# Designing a minibinder against DNA ligase

Our target was DNA ligase, possibly a single domain of it: MLSYTCYVNNIDTLSEEIQNILDKGLEGVILKYPNELYIPGKRKWLKVKRDYLNNGSMADSADLVVLGAYYGKGKRYGGIKSIFLMGCYDKETDTWKTVTKCSGFNDETLKELQSIDMIKISKNKDKIPNWLIINSIHYPDFIIKDPKSSPVWEIIGYEFTKSPSHTANGISIRFPRCKNIRNDKNWLSATSLQELISIYKESK

Our starting binder was: SMSDIADNIAIMLSILTVNRLGKTEDEVFENQPTVDLKDGNKFVITLGENITLVQTSESEKQKEEDLKKLLQWLIDQVKKDEQ

The two are predicted to dock like this:
């Protein structure tokens, strides 16, 4: 399988290369520049003094609990847990509801996440525990052994959205990522379903 | 923070991968773009399984400015696609 590594020393050159990849597709770039390419910078810099952060993602985050995991695909992630099912506690029903999946961890972090105590269930509906309210489209390869002992992650993304396949009032996150592992929180201090509904309403 | 900027870069790259490369959100989700903030004056972007872009900035201070410029450029690209 072919790979492509590009080294640049100028941010404008980096942006041009990203645009080239986006315009020509990943496979087209790989065939043109096998293995490695160095692209020297054209000039030192252009100064921009604007605040870059207020238009890129949703303003609020959600502190969600790890409920399960999925095997990744392909060369980079095959055979390991690289996608995680995130959810919240519904105190009115004493059940756990799904919100989103999360991935995009670097290799070092992903190795550490393999130690989260989970039971392999291989998407088997008969092994879905009674505490989890989940649509069959989201059945995971692994389920957390005890959600009340599970890690809490701060999840960000592009926007809160409605996705009927999720069970936390259909609330989900587009392009979700884990911003922080919240070692300072547990399931009681994580975002509850009721809090998530409030956050969703305020985001719209 | 530099970590917040990197996360937002990855989100914007994910959106652009859907919009311009014909991937579904599920396909992008399985191999999300990453931004790895290395020690010193480098950062590393991965796109899909096989593409790695290594930026070496002039200094650690310039690295943060470079990340900010890249993020703004990506936001502009996303907004352009939405028009």
């Amino acid at each position: 399988m072919l790979s492509y590594t590009c080294y640049v020393n100028n941010i404008d050159t980096l942006s041009e290369e990203i645009q080239n990849i986006l315009d020509k597709g990943l496979e087209g770039v790989i065939l043109k520049y096998p293995n490695e390419l160095y692209i020297p910078g054209k000039r030192k810099w252009l100064k921009v003094k604007r605040d870059y952060l207020n238009n890129g993602s949703m303003a609020d985050s959600a502190d969600l609990v790890v409920l399960g995991a999925y095997y990744g695909k392909g060369k980079r992630y095959g055979g390991i847990k690289s996608i995680f099912l995130m959810g919240c506690y519904d105190k009115e029903t004493d059940t756990w509801k799904t919100v989103t999946k999360c991935s995009g961890f670097n290799d070092e972090t992903l190795k550490e996440l393999q130690s989260i105590d989970m039971i392999k269930i291989s998407k088997n509906k008969d092994k879905i525990p009674n505490w989890l309210i989940i649509n069959s489209i989201h059945y995971p390869d692994f389920i957390i052994k005890d959600p009340k002992s599970s890690p809490v992650w701060e999840i960000i993304g592009y926007e809160f959205t409605k996705s009927p396949s999720h069970t936390a009032n259909g609330i989900s996150i587009r392009f979700p990522r884990c911003k922080n592992i919240r070692n300072d929180k547990n399931w009681l201090s994580a975002t509850s379903l009721q809090e998530l509904i409030s956050i969703y309403k305020e985001s719209k | 923070s530099m970590s917040d900027i990197a996360d937002n870069i990855a989100i914007m790259l994910s959106i652009l991968t859907v919009n311009r490369l014909g991937k579904t959100e599920d396909e992008v989700f399985e191999n999300q773009p990453t931004v790895d903030l290395k020690d010193g004056n480098k950062f590393v972007i991965t796109l899909g399984e096989n593409i790695t872009l290594v930026q070496t900035s002039e200094s650690e201070k310039q690295k943060e400015e470079d990340l900010k410029k890249l993020l703004q450029w990506l936001i502009d690209q996303v907004k352009k696609d939405e028009q």

The structures were modelled rather than measured, so please take every effect on binding as a prediction.

## Leu47Pro

We began in the binder's second strand, where Leu47 rested against target Ile21. With Leu47Pro, predicted affinity slipped, and the starting design remained the current lead. Proline only grazed target Ile21 and Leu26. It probably gave up hydrophobic packing and, lacking a backbone NH, may have unsettled the strand.

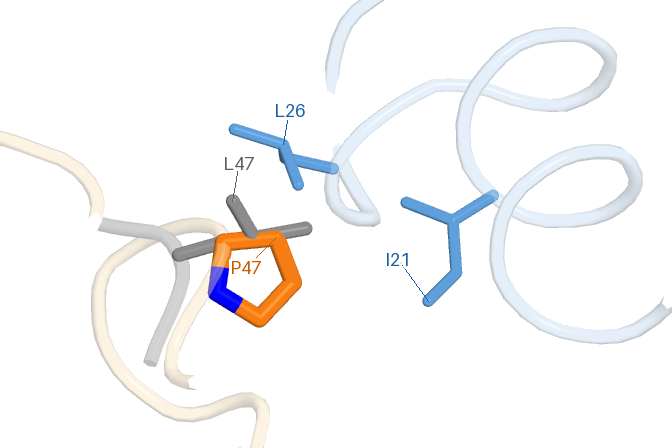
Leu47Pro near target Ile21 and Leu26, with the old side chain gray, the new one orange and target residues blue. Here and below, any dashes link polar atoms that lie close in one sampled model; the text counts only contacts that most of the models share.

## Ile5Tyr + Ile11Lys

In the binder's first helix, Ile5 had no steady partner, while Ile11 sat against target Ile156, Gly157, Tyr158 and Arg177. Ile5Tyr + Ile11Lys was predicted to disfavor binding and was dropped.

The tyrosine brushed target Leu53. The lysine reached target Tyr52 and Met58 and hydrogen-bonded to the Gly157 backbone, but left Ile156 and Arg177. Placing a charge in this partly hydrophobic patch may have been costly, though neither change was tested alone.

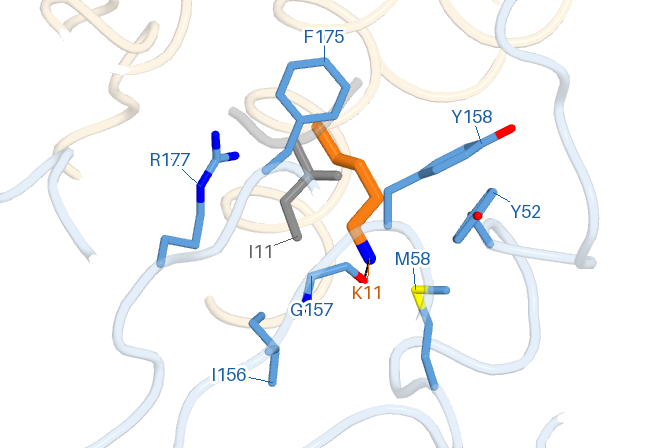
Ile11Lys among target Tyr52, Ile156, Gly157, Tyr158 and Arg177.

## Phe29Met

Phe29, in the binder's second helix, touched target Ile83, Lys101, Cys102, Ser103 and Pro176. For predicted binding, Phe29Met made the binder superior to the current lead, so it was carried forward.

Methionine kept all those partners except Ile83, along with a backbone hydrogen bond to target Ser103. The binder shifted, exchanging several contacts elsewhere; its Arg20, for example, left target Leu22 and hydrogen-bonded to Gln19. A flexible side chain perhaps let it settle better than a rigid ring had.

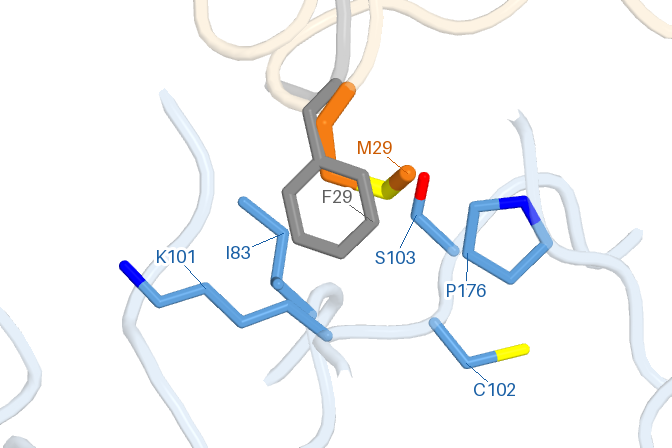
Phe29Met beside target Ile83, Lys101, Cys102, Ser103 and Pro176.

## Glu30Trp + Thr56Gly

Binder Glu30 formed a salt bridge with target Lys73 and touched Ile83; binder Thr56, in the third strand, met target Asn9 and Asn10. With Glu30Trp + Thr56Gly, computed affinity was roughly preserved, and the current lead stayed.

Tryptophan lost the bridge but covered target Tyr70, Lys73 and Ile83, while glycine scarcely reached Asn9. Gains and losses may have cancelled.

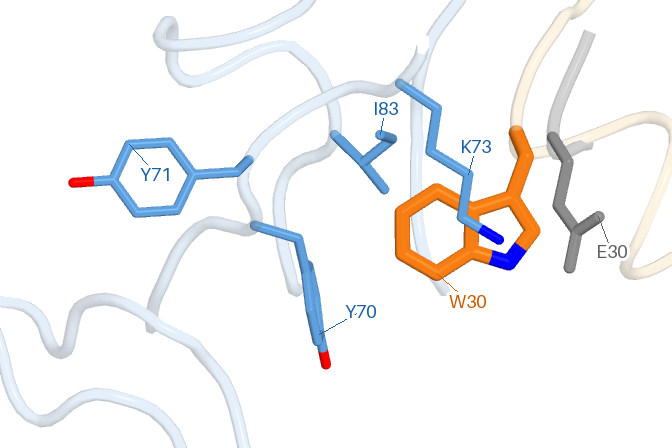
Glu30Trp near target Tyr70, Lys73 and Ile83.

## Glu82Gln

In the binder's third helix, Glu82 touched target Lys47 and hydrogen-bonded to the Val48 backbone. Glu82Gln had a neutral influence on modelled binding and was not kept. Glutamine stayed against target Lys47 and bonded to the Leu46 backbone instead, suggesting that the negative charge was dispensable.

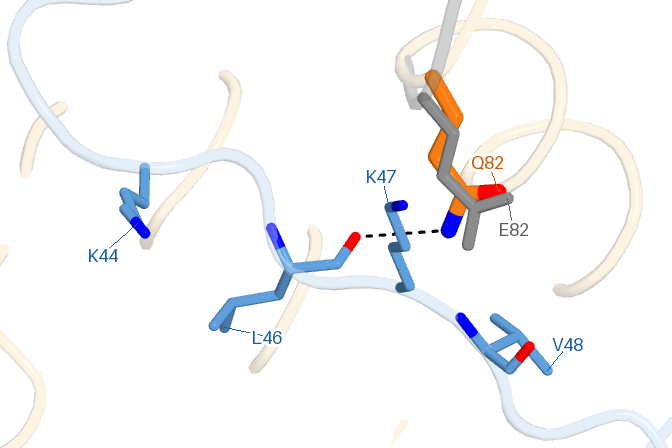
Glu82Gln alongside target Leu46, Lys47 and Val48.

## Met29Tyr + Glu49Thr

Binder Met29 lay against target Lys101, Cys102, Ser103 and Pro176. Glu49, in a binder loop, touched target Leu2 and paired backbones with Tyr4. Met29Tyr + Glu49Thr left the binder inferior to the current lead in predicted binding, and was discarded.

Threonine preserved the pairing, but tyrosine retained only the backbone bond to target Ser103. Its bulky, hydroxyl-bearing ring plausibly fitted poorly, although we could not separate the two changes.

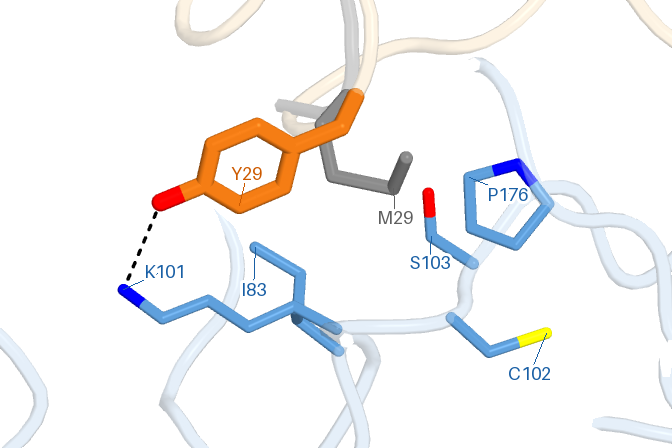
Met29Tyr with target Lys101, Cys102, Ser103 and Pro176.

## Asn50Leu + Asp66Ala

Binder Asn50, just before the third strand, touched target Ile21, and binder Asp66, in the third helix, touched target Ile11. With Asn50Leu + Asp66Ala, expected affinity fell sharply, and the current lead stood.

The variant could not be placed reliably on the target, so contacts offered no explanation. Losing these polar side chains might have disturbed the binder's loop or fold.

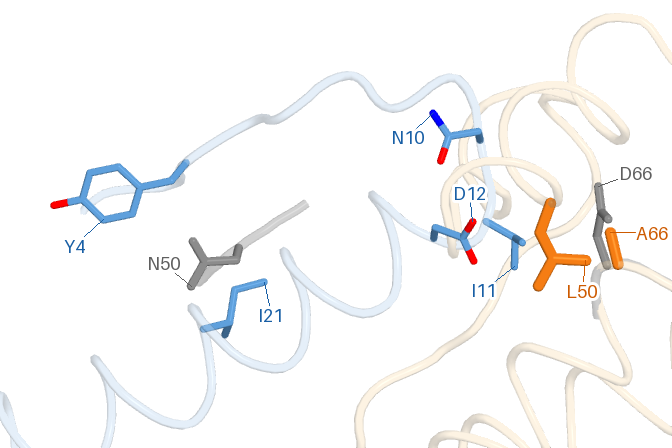
Asn50Leu + Asp66Ala overlaid on the earlier design's pose, near target Tyr4, Ile11 and Ile21.

## Gln32Pro

Gln32, in the loop after the binder's second helix, hydrogen-bonded to target Ser103, Arg177 and the Pro176 backbone, and touched Gly104. Gln32Pro was predicted to favor binding and joined Phe29Met in the current lead.

Proline surrendered those bonds and nestled against target Ser103 and Gly104. The binder moved again: among other exchanges, its Ile11 gained target Ile156 and its Ser14 bonded to target Arg177. Stiffening the loop may have been worth more than the lost hydrogen bonds.

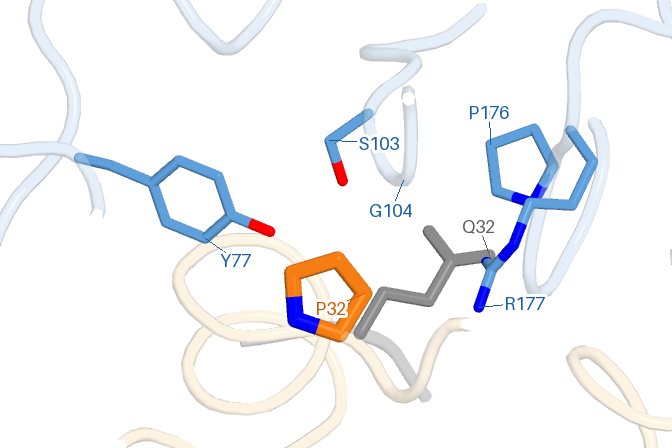
Gln32Pro beside target Ser103, Gly104, Pro176 and Arg177.

## Leu21Trp

Leu21, in the binder's first helix, leaned on target Leu22. In modelled binding, Leu21Trp was inferior to the current lead and was set aside.

Yet tryptophan touched target Ile21, Leu22, Gly25 and Leu26, hydrogen-bonding to the backbone of the first two. These richer contacts did not explain the loss; accommodating so large a ring may have introduced strain.

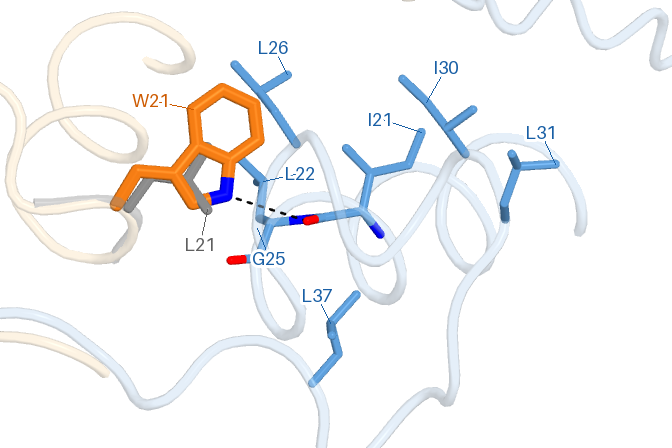
Leu21Trp among target Ile21, Leu22, Gly25 and Leu26.

## Glu30Asp + Gln55Met

Binder Glu30 still bridged to target Lys73, while binder Gln55, in the third strand, touched target Val8, Asn9 and Leu14. With Glu30Asp + Gln55Met, predicted affinity climbed, and both changes entered the current lead.

Aspartate maintained the salt bridge. Methionine kept glutamine's partners and added target Asn10 and Ile11. A nonpolar side chain likely suited those hydrophobic neighbors, but either change could have supplied the benefit.

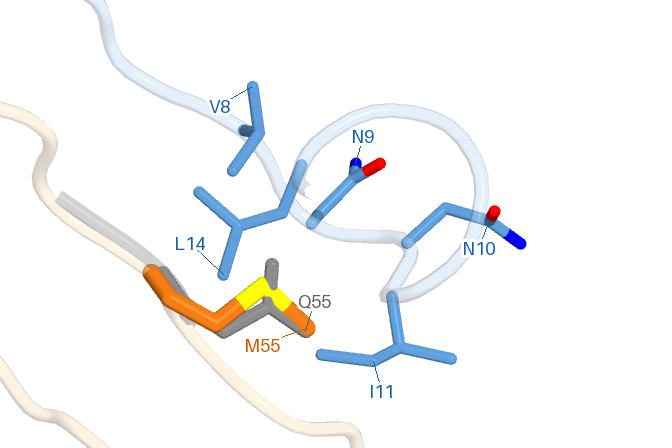
Gln55Met with target Val8, Asn9, Asn10, Ile11 and Leu14.

## Asn19His

Back in the binder's first helix, Asn19 touched target Trp45. Asn19His was essentially neutral for computed binding and was not adopted. Histidine left target Trp45 and only skimmed Val29, so the original contact probably contributed little.

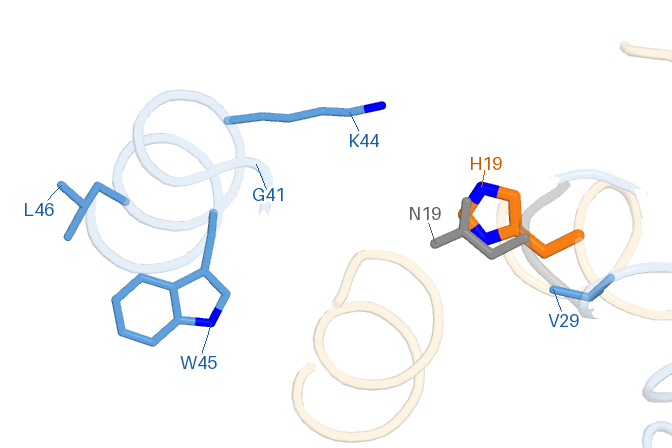
Asn19His near target Val29 and Trp45.

## Pro33Ser + Trp73Thr

Binder Pro33 hydrogen-bonded through its backbone to target Arg177. Trp73, in the binder's third helix, covered target Ser15, Ile18 and Gln19. Pro33Ser + Trp73Thr was predicted to bind on par with the current lead, which stayed.

Serine kept the backbone bond, while threonine made only glancing contact with target Ser15 and Gln19. Either the large ring mattered little, or new bonds from binder Ala10 and Ser14 to target Arg177 may have compensated.

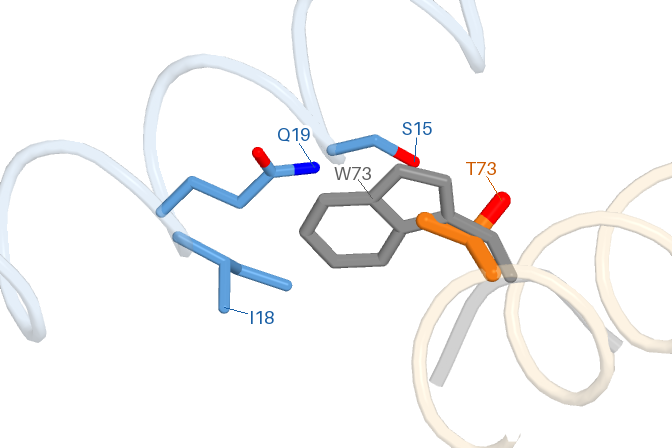
Trp73Thr facing target Ser15, Ile18 and Gln19.

## Ala10Asp + Ile15Val

Along the first helix, binder Ala10 met target Arg177, and binder Ile15 met target Leu46, Tyr158 and Phe175. With Ala10Asp + Ile15Val, modelled affinity held about level, and neither change was kept.

Aspartate added a salt bridge to target Arg177, while the shorter valine lost Leu46. Charge pairing may have offset the reduced packing.

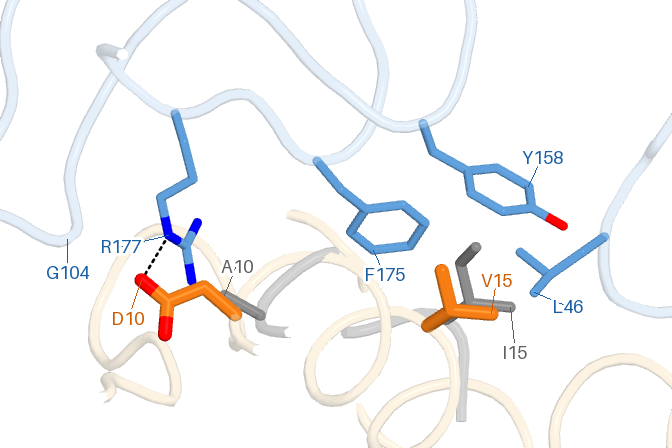
Ala10Asp + Ile15Val beside target Leu46, Tyr158, Phe175 and Arg177.

## Asp7Asn

Asp7, also in the binder's first helix, only brushed target Ile156, Arg177, Cys178 and Lys179. Asp7Asn had little influence on predicted binding, leaving the current lead unchanged. Asparagine settled against target Ile156, and the charge seemed unnecessary despite the basic residues nearby.

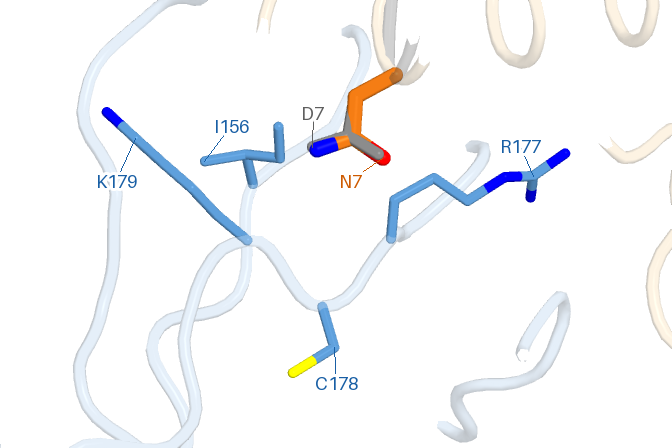
Asp7Asn near target Ile156, Arg177, Cys178 and Lys179.

## Asp7Ile

Asp7Ile gave that same loosely engaged binder position a hydrophobic side chain. Its expected binding was comparable to that of the current lead, so aspartate remained. Isoleucine lay against target Arg177 and Lys179, perhaps along their hydrocarbon stems. This position apparently tolerated charged, polar and nonpolar residues alike.

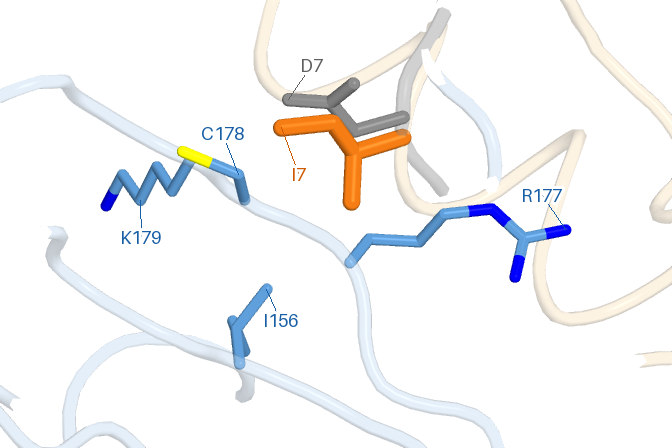
Asp7Ile near target Ile156, Arg177, Cys178 and Lys179.

## Asp66Asn

Binder Asp66 rested on target Ile11. With Asp66Asn, predicted affinity was about the same, and the change was not retained. The similarly shaped asparagine held that contact, although the salt bridges from binder Asp4 and Lys69 disappeared. Loss of this charge alone therefore seemed unlikely to explain Asn50Leu + Asp66Ala.

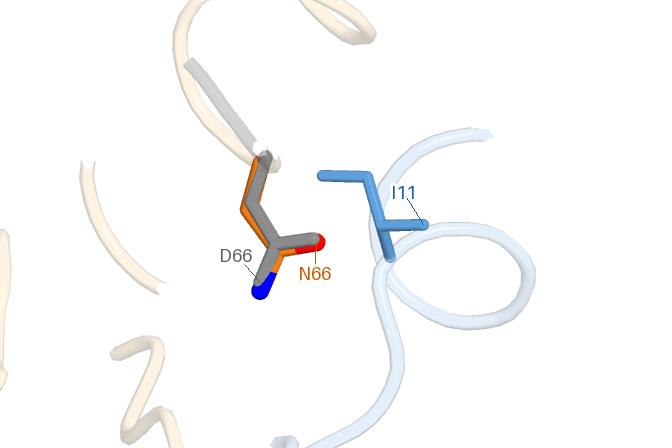
Asp66Asn beside target Ile11.

## Ser14Pro + Glu49Asp

Ser14, within the binder's first helix, touched target Phe175; binder Glu49 touched target Lys75 and hydrogen-bonded to its backbone. Ser14Pro + Glu49Asp disfavored binding in the prediction and was dropped.

Proline kept target Phe175, and aspartate added Gly74 and a bond to the Arg76 backbone. However, binder Met29 lost target Ile83, Lys101 and Cys102. Proline may have distorted the helix and displaced its neighbor, though it was never tested alone.

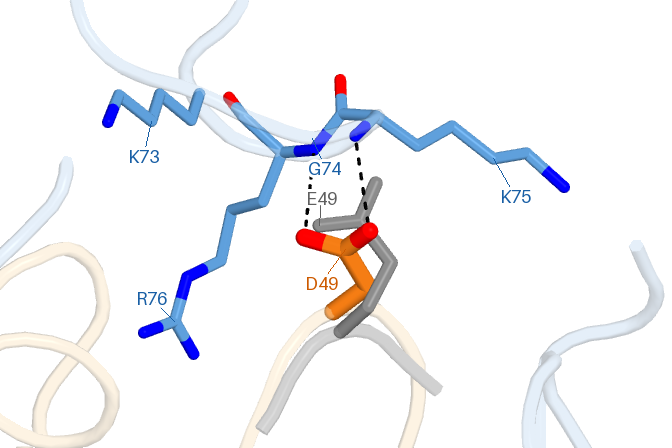
Glu49Asp alongside target Gly74, Lys75 and Arg76.

## Phe29Met + Glu30Asp + Gln32Pro + Gln55Met

These four changes made up the best design, which had a confidently modelled interface and was predicted to bind far better than the start.

Its sequence was: SMSDIADNIAIMLSILTVNRLGKTEDEVMDNPPTVDLKDGNKFVITLGENITLVMTSESEKQKEEDLKKLLQWLIDQVKKDEQ

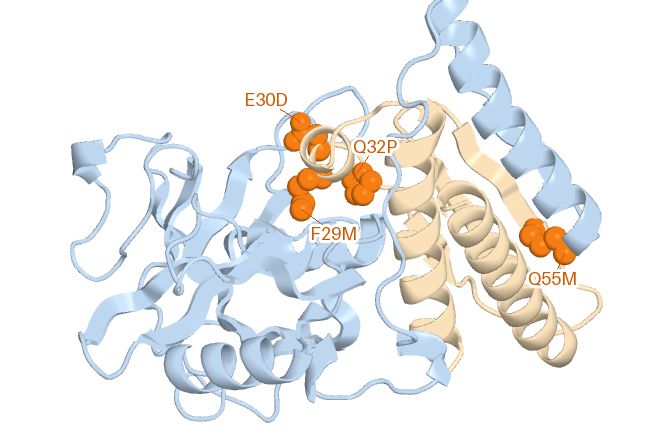
The whole complex, with the target pale blue, the binder pale orange and the changed side chains as orange spheres.

So what did the predictions favor? They kept the binder's third strand paired with the backbone of target Tyr4, Cys6 and Val8, and hydrophobic binder Leu53 and Met55 around target Leu14. Nonpolar binder Ile11 and Ile15 covered the patch formed by target Ile156, Tyr158 and Phe175. Acidic binder residues at 25 and 30 met target Arg174 and Lys73.

The clearest individual preferences were for flexible methionine at binder position 29 and rigid proline at 32, both beside target Ser103. Binder Asp30 and Met55 were favored as a pair, while positions 7, 19 and 82 tolerated the substitutions tried.

The predictions argued against proline at binder position 47 and tryptophan at 21. With blame shared by accompanying changes, they also cautioned against lysine at 11, proline at 14, tyrosine at 29 and especially Asn50Leu + Asp66Ala. Overall, they appeared to favor side chains that fitted the target while supporting the binder's backbone shape, and extra contacts alone were no guarantee of that.